The surface covered by the binder was a patchwork of loops, strands and helices on an Activator of Hsp90 ATPase homologue 1/2-like C-terminal domain-containing protein from Pseudomonadota. The starting binder, a helical miniprotein of 73 residues, met it mainly through its second and third helices.

The target, possibly one domain of the full protein: MSHELKIERIIDAPAAIVWQAWTEHYAEWFVPRPWTVELLENDLRTGGRSAMVMRGPNGEEMPSEGVYLEVVPQQRIVSTDAFQAGWVPAGPFMVRIDEFTDEGGKTRYTAVARHWTPEARDQHAAMGFEAGWNAATDQLEEVVARMVTTTNSASSPQPCAGVQCSANAQA

The starting binder: DDEDKKARKELKKQFEKQLDRFVEREGLDEDSESVKAMRQAIKDIVKNAESPEEIKNQFKKRFSYFSIFVYLQ

Folding the sequences together gives this model.
């Protein structure tokens, strides 16, 4: 589609584990370091609120809010900034589609940014979609690797105290 | 109407100045694709957002993504 940007990654863990990392450690991975995120709400259900404050290394404070459109456990998450919770319209940038496909004990993970116009898609690309979404996905893989190592070693799980957060519906 | 148009014009000037300061502070190339895209995004947001409040919210969102990208460089 001329209005889409996409990343695809084969992650060396079952979809259940990647899903768990995605959903339970969201603030830790979703925004590339050195940015951090205060997660205000992450209500993973249709109509649920996704809200955060992204904080930059120079004191930047960037609130972000949107809504989940579809949550299919271990398979798909669809979100957008076109609405706030309660179906309040907002100025949209994109619809985000995350998919998790189990492939022989590994996961084909895709993240799609679907924009309203080709101009918005091109602006997102020029502002660093590829670098930014791949950096966040690297961080997701780090969480996944930690979870797999912790499960195998019977060590205590790492605390979910890292604060990295996304924009709702966009990176 | 006239108050809305004035507010949008003032916000555009404010955000363009904020971008200019950031570009200078970070030593960015003003002719780069990413800086040009951010300038165009300001124009589009100011023109198309439903209200001055939404302009502020959308600019902050877009600028944070732009800022995140700069630190990845």
């Amino acid at each position: 589609m001329s209005h889409e940007l996409k990343i695809e990654r084969i992650i060396d863990a079952p979809a259940a584990i990647v899903w768990q990392a995605w959903t339970e450690h969201y603030a830790e991975w979703f925004v590339p370091r050195p940015w951090t995120v205060e997660l205000l709400e992450n209500d993973l259900r249709t109509g649920g609120r996704s809200a955060m404050v992204m904080r930059g290394p120079n004191g930047e404070e960037m609130p972000s809010e949107g809504v989940y459109l579809e949550v299919v456990p271990q398979q798909r998450i669809v979100s957008t900034d076109a609405f706030q919770a309660g179906w309040v319209p907002a100025g949209p940038f994109m619809v985000r589609i995350d998919e998790f496909t189990d492939e022989g004990g590994k996961t084909r993970y895709t993240a799609v940014a679907r924009h309203w116009t080709p101009e918005a898609r091109d602006q997102h690309a020029a502002m660093g979609f590829e670098a930014g979404w791949n950096a966040a996905t690297d961080q997701l893989e780090e969480v996944v690797a930690r979870m797999v190592t912790t499960t195998n070693s019977a060590s205590s799980p790492q605390p979910c105290a890292g604060v990295q957060c996304s924009a709702n519906a966009q990176a | 109407d006239d108050e809305d148009k004035k507010a949008r014009k003032e916000l555009k000037k404010q955000f363009e100045k904020q971008l200019d300061r950031f570009v200078e502070r970070e030593g960015l190339d003003e002719d780069s694709e990413s800086v040009k895209a951010m300038r165009q995004a300001i124009k589009d947001i100011v023109k198309n957002a439903e209200s001055p409040e939404e302009i502020k919210n959308q600019f902050k969102k877009r600028f944070s993504y732009f800022s995140i990208f700069v630190y990845l460089q």

Every structure and outcome here was computed from models of the interface, and none was measured. Each variant carried one or more swaps in the binder and was compared with the incumbent, the best design up to that point.

## Variant 1: F66D

F66, on the binder's third helix, rested against target M127. Swapping it for aspartate was predicted to be severely damaging. No reliable pose emerged, probably because a short, charged side chain was a poor substitute for a ring against methionine.

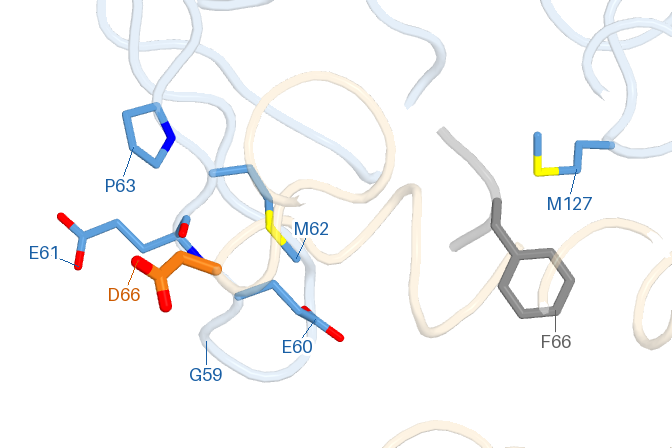
F66D laid onto the incumbent's pose near target E60, M62 and M127, with the old side chain gray, the new one orange and target residues blue. In every panel, a dashed line is a polar contact in that particular model; some don't hold up in repeat predictions, and the text doesn't count them.

## Variant 2: D44E/I68E/F69S

D44, on helix 2, hydrogen-bonded to target Q123. On helix 3, I68 lay against target V31, P32 and W35, and F69 against target M127, G128 and A131. The variant underperformed badly in silico, and its placement was uncertain. Losing two neighboring hydrophobic side chains was a plausible cause, though no swap was isolated.

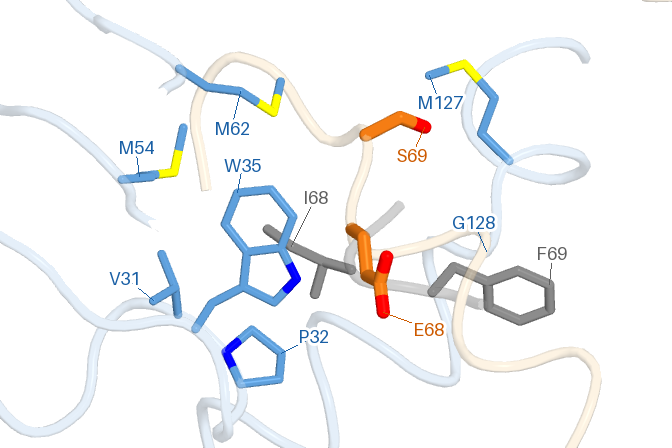
I68E/F69S near target V31, P32, W35, M127 and G128.

## Variant 3: K61Y

K61, on helix 3, formed a salt bridge with D81 in a target loop. Tyrosine here was predicted to destabilize the complex. The model could not place the binder with confidence, but a neutral ring could not have preserved the charge pairing, which likely mattered.

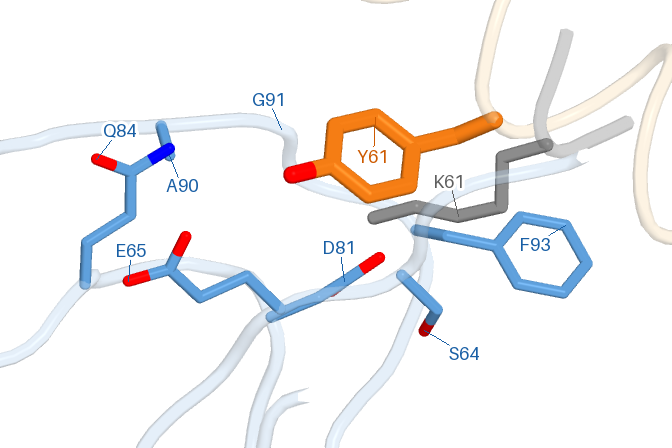
K61Y near target D81, G91 and F93.

## Variant 4: A41R/F69Y/Y71S

A41, on helix 2, grazed target Q123, and F69 covered target M127, G128 and A131. Y71, near the end of helix 3, leaned on target P34, W35 and P57 and hydrogen-bonded to target N58. Together, the swaps were expected to reduce affinity. No dependable pose resulted. Serine could hardly have covered the same surface as Y71, but the blame could not be divided.

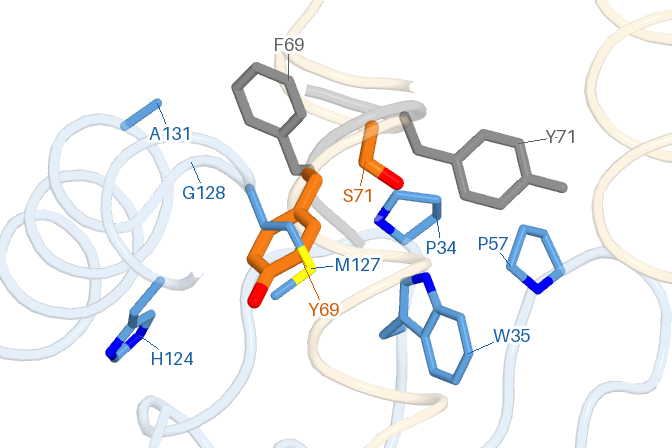
F69Y/Y71S laid onto the incumbent's pose near target P34, W35, P57 and M127.

## Variant 5: E33K

E33, on helix 2, only brushed target A126. Reversing its charge was predicted to be advantageous, and this variant became the incumbent.

The lysine brushed A126 just as lightly. Elsewhere, binder A37 gained contact with target M127, binder F69 traded target A131 for G132, and binder E26 came near the like-charged target E60. These scattered shifts offered no clear explanation.

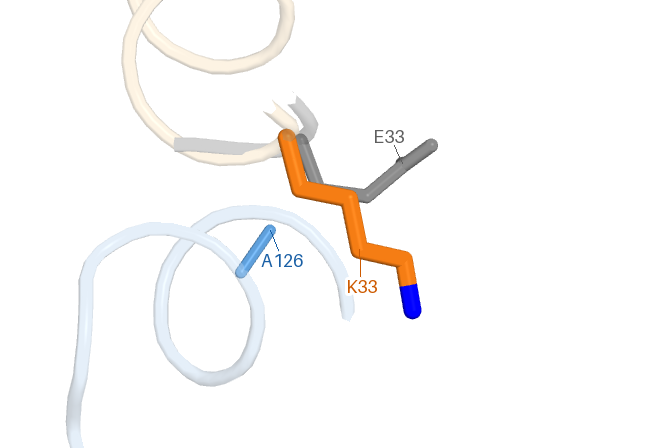
E33K beside target A126.

## Variant 6: I68L

In the incumbent, I68 nestled among target V31, P32, W35 and M54. Its isomer leucine was predicted to destabilize the complex severely. L68 kept V31 and W35 but lost P32 and M54, while binder F69 slipped off target G132. Hydrophobicity alone was apparently insufficient, and isoleucine's branch close to the backbone seemed to suit this spot.

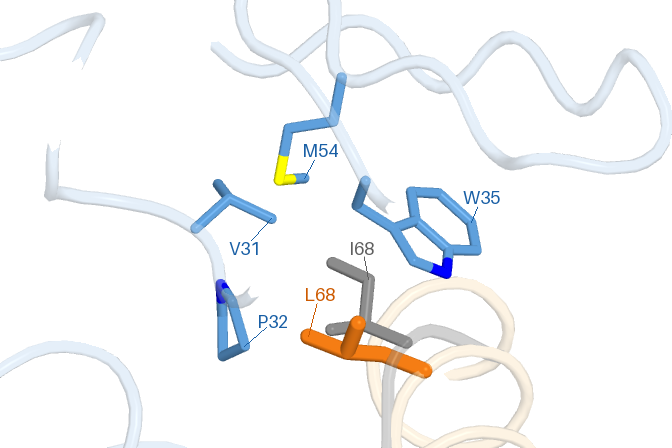
I68L among target V31, P32, W35 and M54.

## Variant 7: R62A

R62, on helix 3, lay against F93 in a target loop. The alanine variant underperformed in silico. It made no consistent target contact at this position, although binder E54 gained one with target G91. Arginine's long side chain had probably provided useful cover for the aromatic ring, beyond a methyl group's reach.

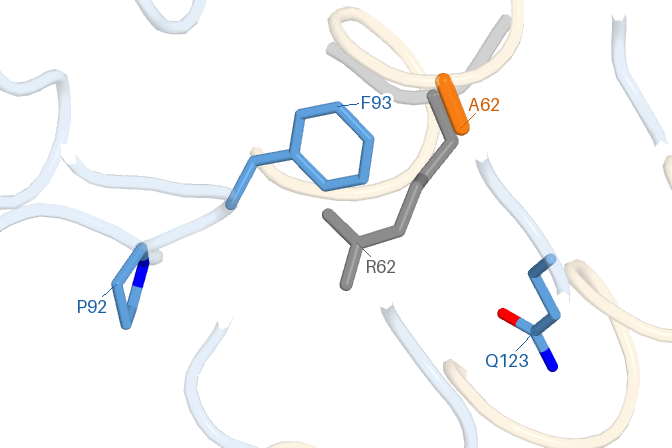
R62A near target P92, F93 and Q123.

## Variant 8: S64G/Y65M/F69R

Along helix 3, S64 touched target M62, Y65 touched target F93, and F69 lay over target G128 and G132. A large loss of affinity was predicted, with no trustworthy pose. Glycine may have loosened the helix, methionine removed a ring contact, and arginine brought charge to a nonpolar patch. Any of these could have contributed.

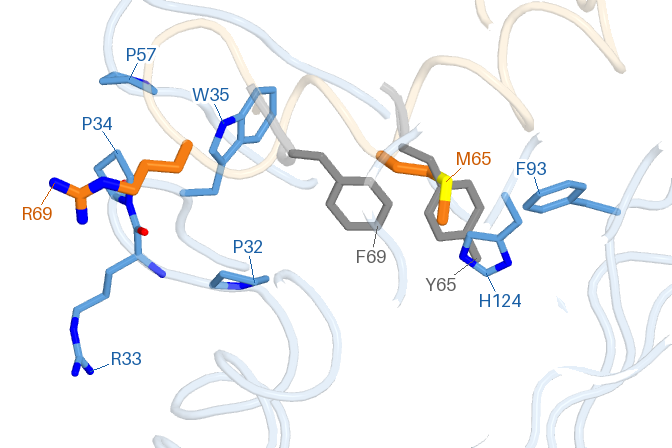
Y65M/F69R laid onto the incumbent's pose near target P32, W35, F93 and H124.

## Variant 9: I68W

Tryptophan replaced the isoleucine held by target V31, P32, W35 and M54. The swap was predicted to be damaging, though less so than leucine. W68 retained every partner but M54. Nearby, binder Y71 gained target E60 and binder S67 lost target M62. The larger ring seemed to preserve part of the fit while disturbing its neighbors.

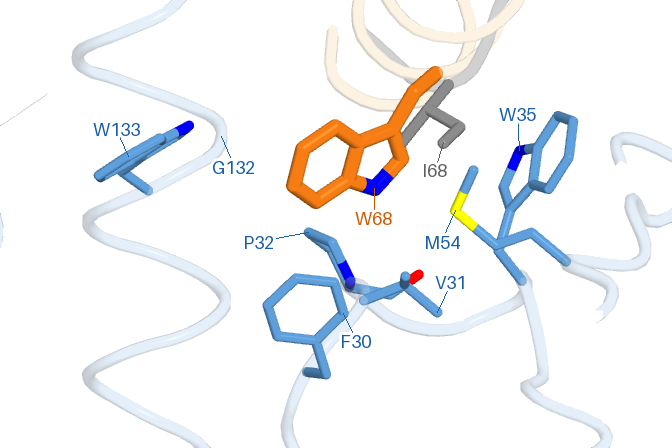
I68W among target V31, P32, W35 and M54.

## Variant 10: F69K

F69 covered target G128 and G132, where the lack of side chains left backbone exposed. With lysine, the design fell far behind the incumbent in silico and had no well-defined pose. A flexible, charged chain was probably a poor match for a surface that a flat ring could lie against.

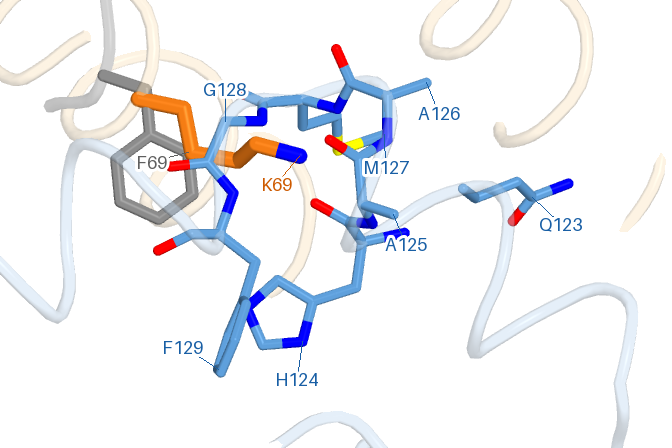
F69K laid onto the incumbent's pose near target H124, M127, G128 and F129.

## Variant 11: F63L

F63, on helix 3, pressed against M62 on a target strand. Leucine was expected to reduce affinity. It scarcely reached M62, and binder A37 also lost target M127. The ring's greater reach, and its suitability as a partner for methionine sulfur, may have accounted for the difference.

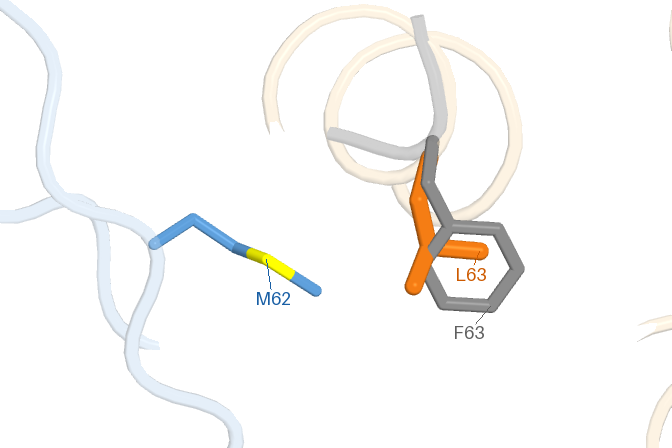
F63L beside target M62.

## Variant 12: R25Y/A41K/S64Y

R25, on helix 1, formed a salt bridge with target E60. A41 skimmed target Q123 and M127, and S64 met target M62. This combination was predicted to be highly damaging, and the binder's position was left unresolved. The lost charge pair or crowding where two small residues had been could have been responsible.

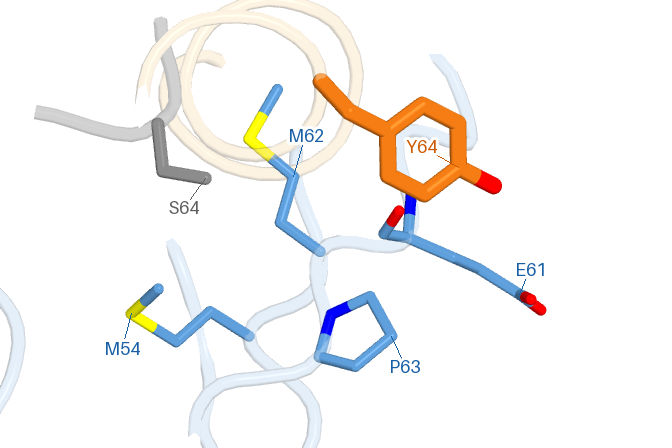
S64Y laid onto the incumbent's pose near target M54, M62 and P63.

## Variant 13: A41K/E54S/Y71R

A41 lightly touched target Q123 and M127, while E54, on helix 3, hydrogen-bonded to the backbone of target G91. Y71 engaged target P34, W35, P57 and N58. The variant was predicted to destabilize the complex greatly, and no credible pose was found. As in variant 4, position 41 grew while Y71 lost its ring, so those effects remained entangled.

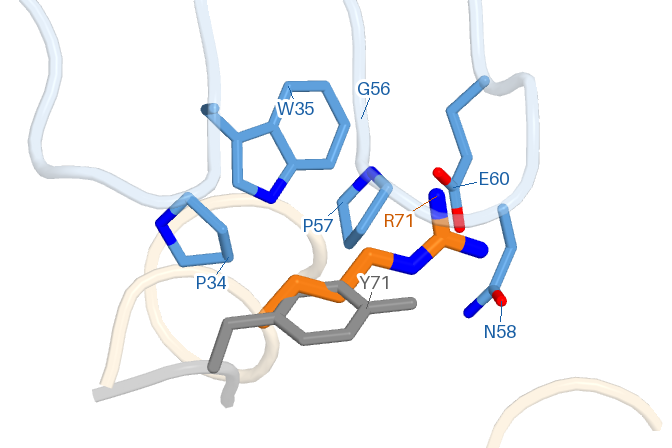
Y71R laid onto the incumbent's pose near target P34, W35, P57 and N58.

## Variant 14: I68K/F69W/L72F

I68 contacted target V31, P32, W35 and M54, and F69 contacted target G128 and G132. A helical turn further on, L72 bridged target P32, A131, G132 and A135. The variant underperformed by a wide margin in silico, yielding no convincing pose. Charge in the hydrophobic site at 68 was one suspect, and crowding by the two enlarged residues was another.

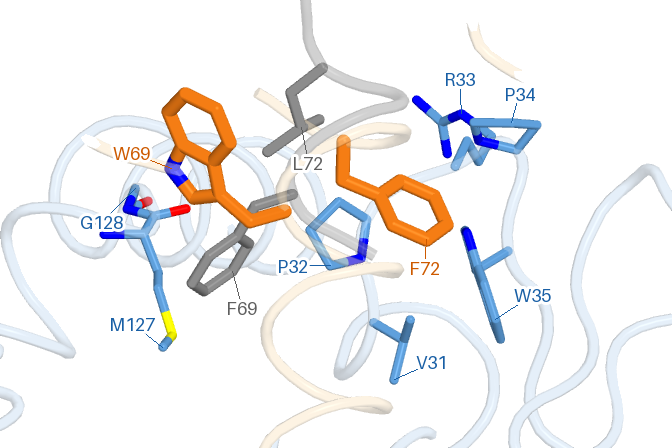
F69W/L72F laid onto the incumbent's pose near target P32, W35, M127 and G128.

## Variant 15: K56E

K56, on helix 3, had no persistent contact with the target. Glutamate was expected to enhance affinity, and the swap joined E33K in the incumbent. E56 also stayed clear of the target, and the only contact change was binder A37 losing target M127. An effect on the binder's own charge balance was possible, but the contacts did not explain the gain.

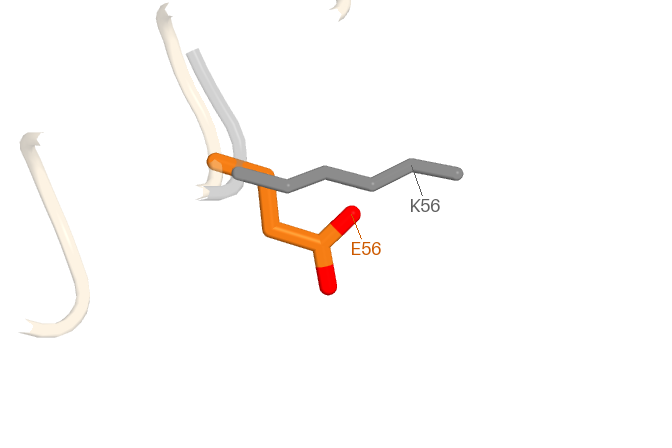
K56E, with no target residue close enough to be drawn.

## Variant 16: E26R/E54L/F69Y

E26, on helix 1, hydrogen-bonded to target N58 but sat near the negative target E60. E54 now had no stable target contact, while F69 lay against target M127, G128, F129, G132 and W133. This variant strongly outperformed the incumbent in silico, and all three swaps were carried forward.

R26 only grazed N58 and E60, but the like-charge pairing was gone. L54 settled onto target A90 and G91. Y69 kept the ring's contacts, added target H124, and hydrogen-bonded to both H124 and W133. Binder N57, Q58 and Y71 also gained contacts, while binder L72 lost target G132.

Less repulsion, extra nonpolar packing and a well-placed hydroxyl could all have helped. None could be credited alone, particularly as F69Y had also appeared, with different companions, in the losing variant 4.

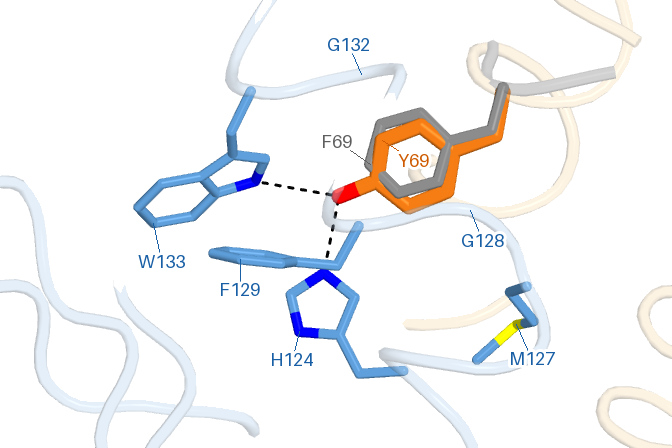
F69Y among target H124, M127, G128, F129, G132 and W133.

## Variant 17: S64L

The small S64 sat against target M62. Leucine in its place was predicted to destabilize the complex. L64 touched both target M54 and M62, but binder L54 lost target A90, and binder K61 lost its packing and backbone hydrogen bond with target G91. The added bulk may have nudged helix 3 away from that loop.

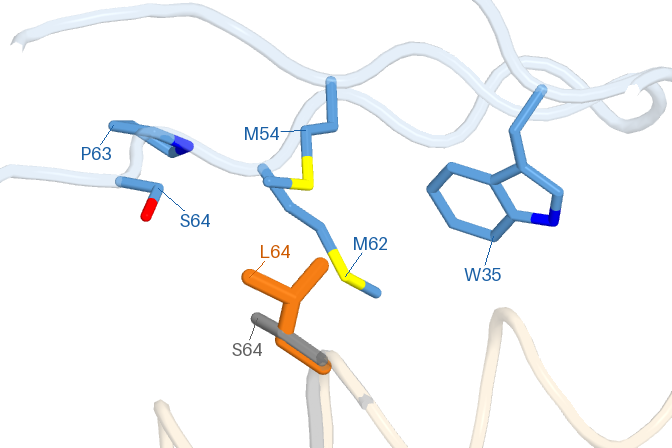
S64L near target W35, M54 and M62.

## Variant 18: S67M

S67, on helix 3, rested on target W35. Methionine was expected to reduce affinity. It kept W35 and reached target E60 and M62, and other contacts appeared, including a salt bridge from binder R25 to target E60. However, binder A37 lost target Q123 and A126, and binder L54 lost target G91. The longer side chain seemed to shift the binder, trading distant contacts for local ones.

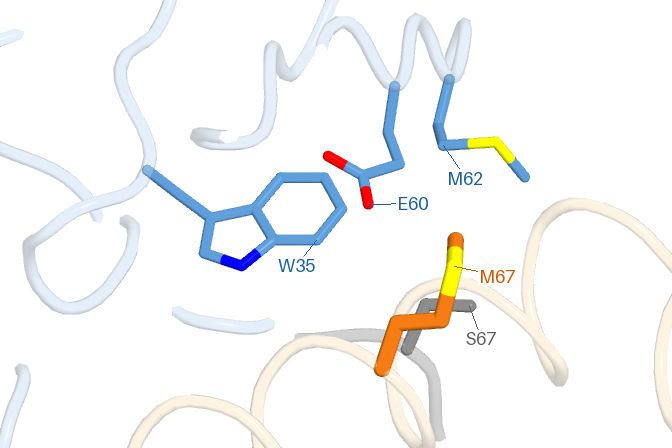
S67M beside target W35, E60 and M62.

## The resulting design and the target's preferences

The best design overall was variant 16, which carried E26R/E33K/E54L/K56E/F69Y. It far outperformed the starting binder in silico, with a confidently predicted interface.

Its sequence: DDEDKKARKELKKQFEKQLDRFVERRGLDEDSKSVKAMRQAIKDIVKNAESPELIENQFKKRFSYFSIYVYLQ

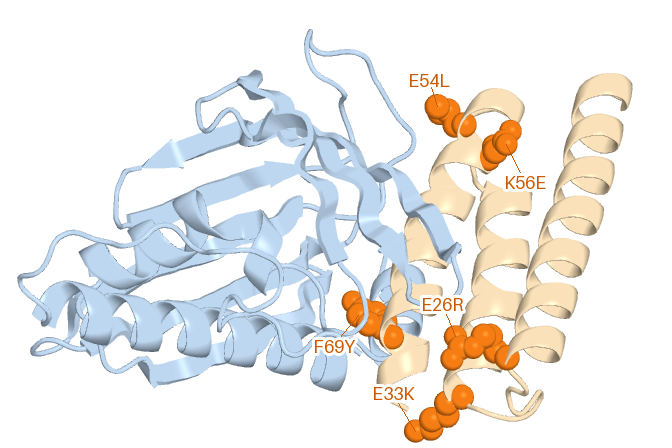
The whole final complex, with the target pale blue, the binder pale orange and side chains differing from the start as orange spheres.

The predictions favored an interface carried by binder helix 3. Single swaps supported isoleucine at 68 against target V31, P32, W35 and M54, phenylalanines at 63 and 66 against target M62 and M127, lysine at 61 for target D81, and arginine at 62 over target F93. Position 69 suited an aromatic ring over target G128 and G132, with tyrosine adding hydrogen bonds in the best design.

Binder L54 and R26 were favored only as part of that combination, while Y65, Y71 and L72 made contacts whose value was never tested separately. K33 and E56 each helped in the models without a clear contact-based reason.

The predictions argued against charge at binder positions 66, 68 and 69, against reshaping I68 even conservatively, and against enlarging the serines at 64 and 67. In these models, the target favored side chains that fitted their own patch while leaving the rest of the binder seated.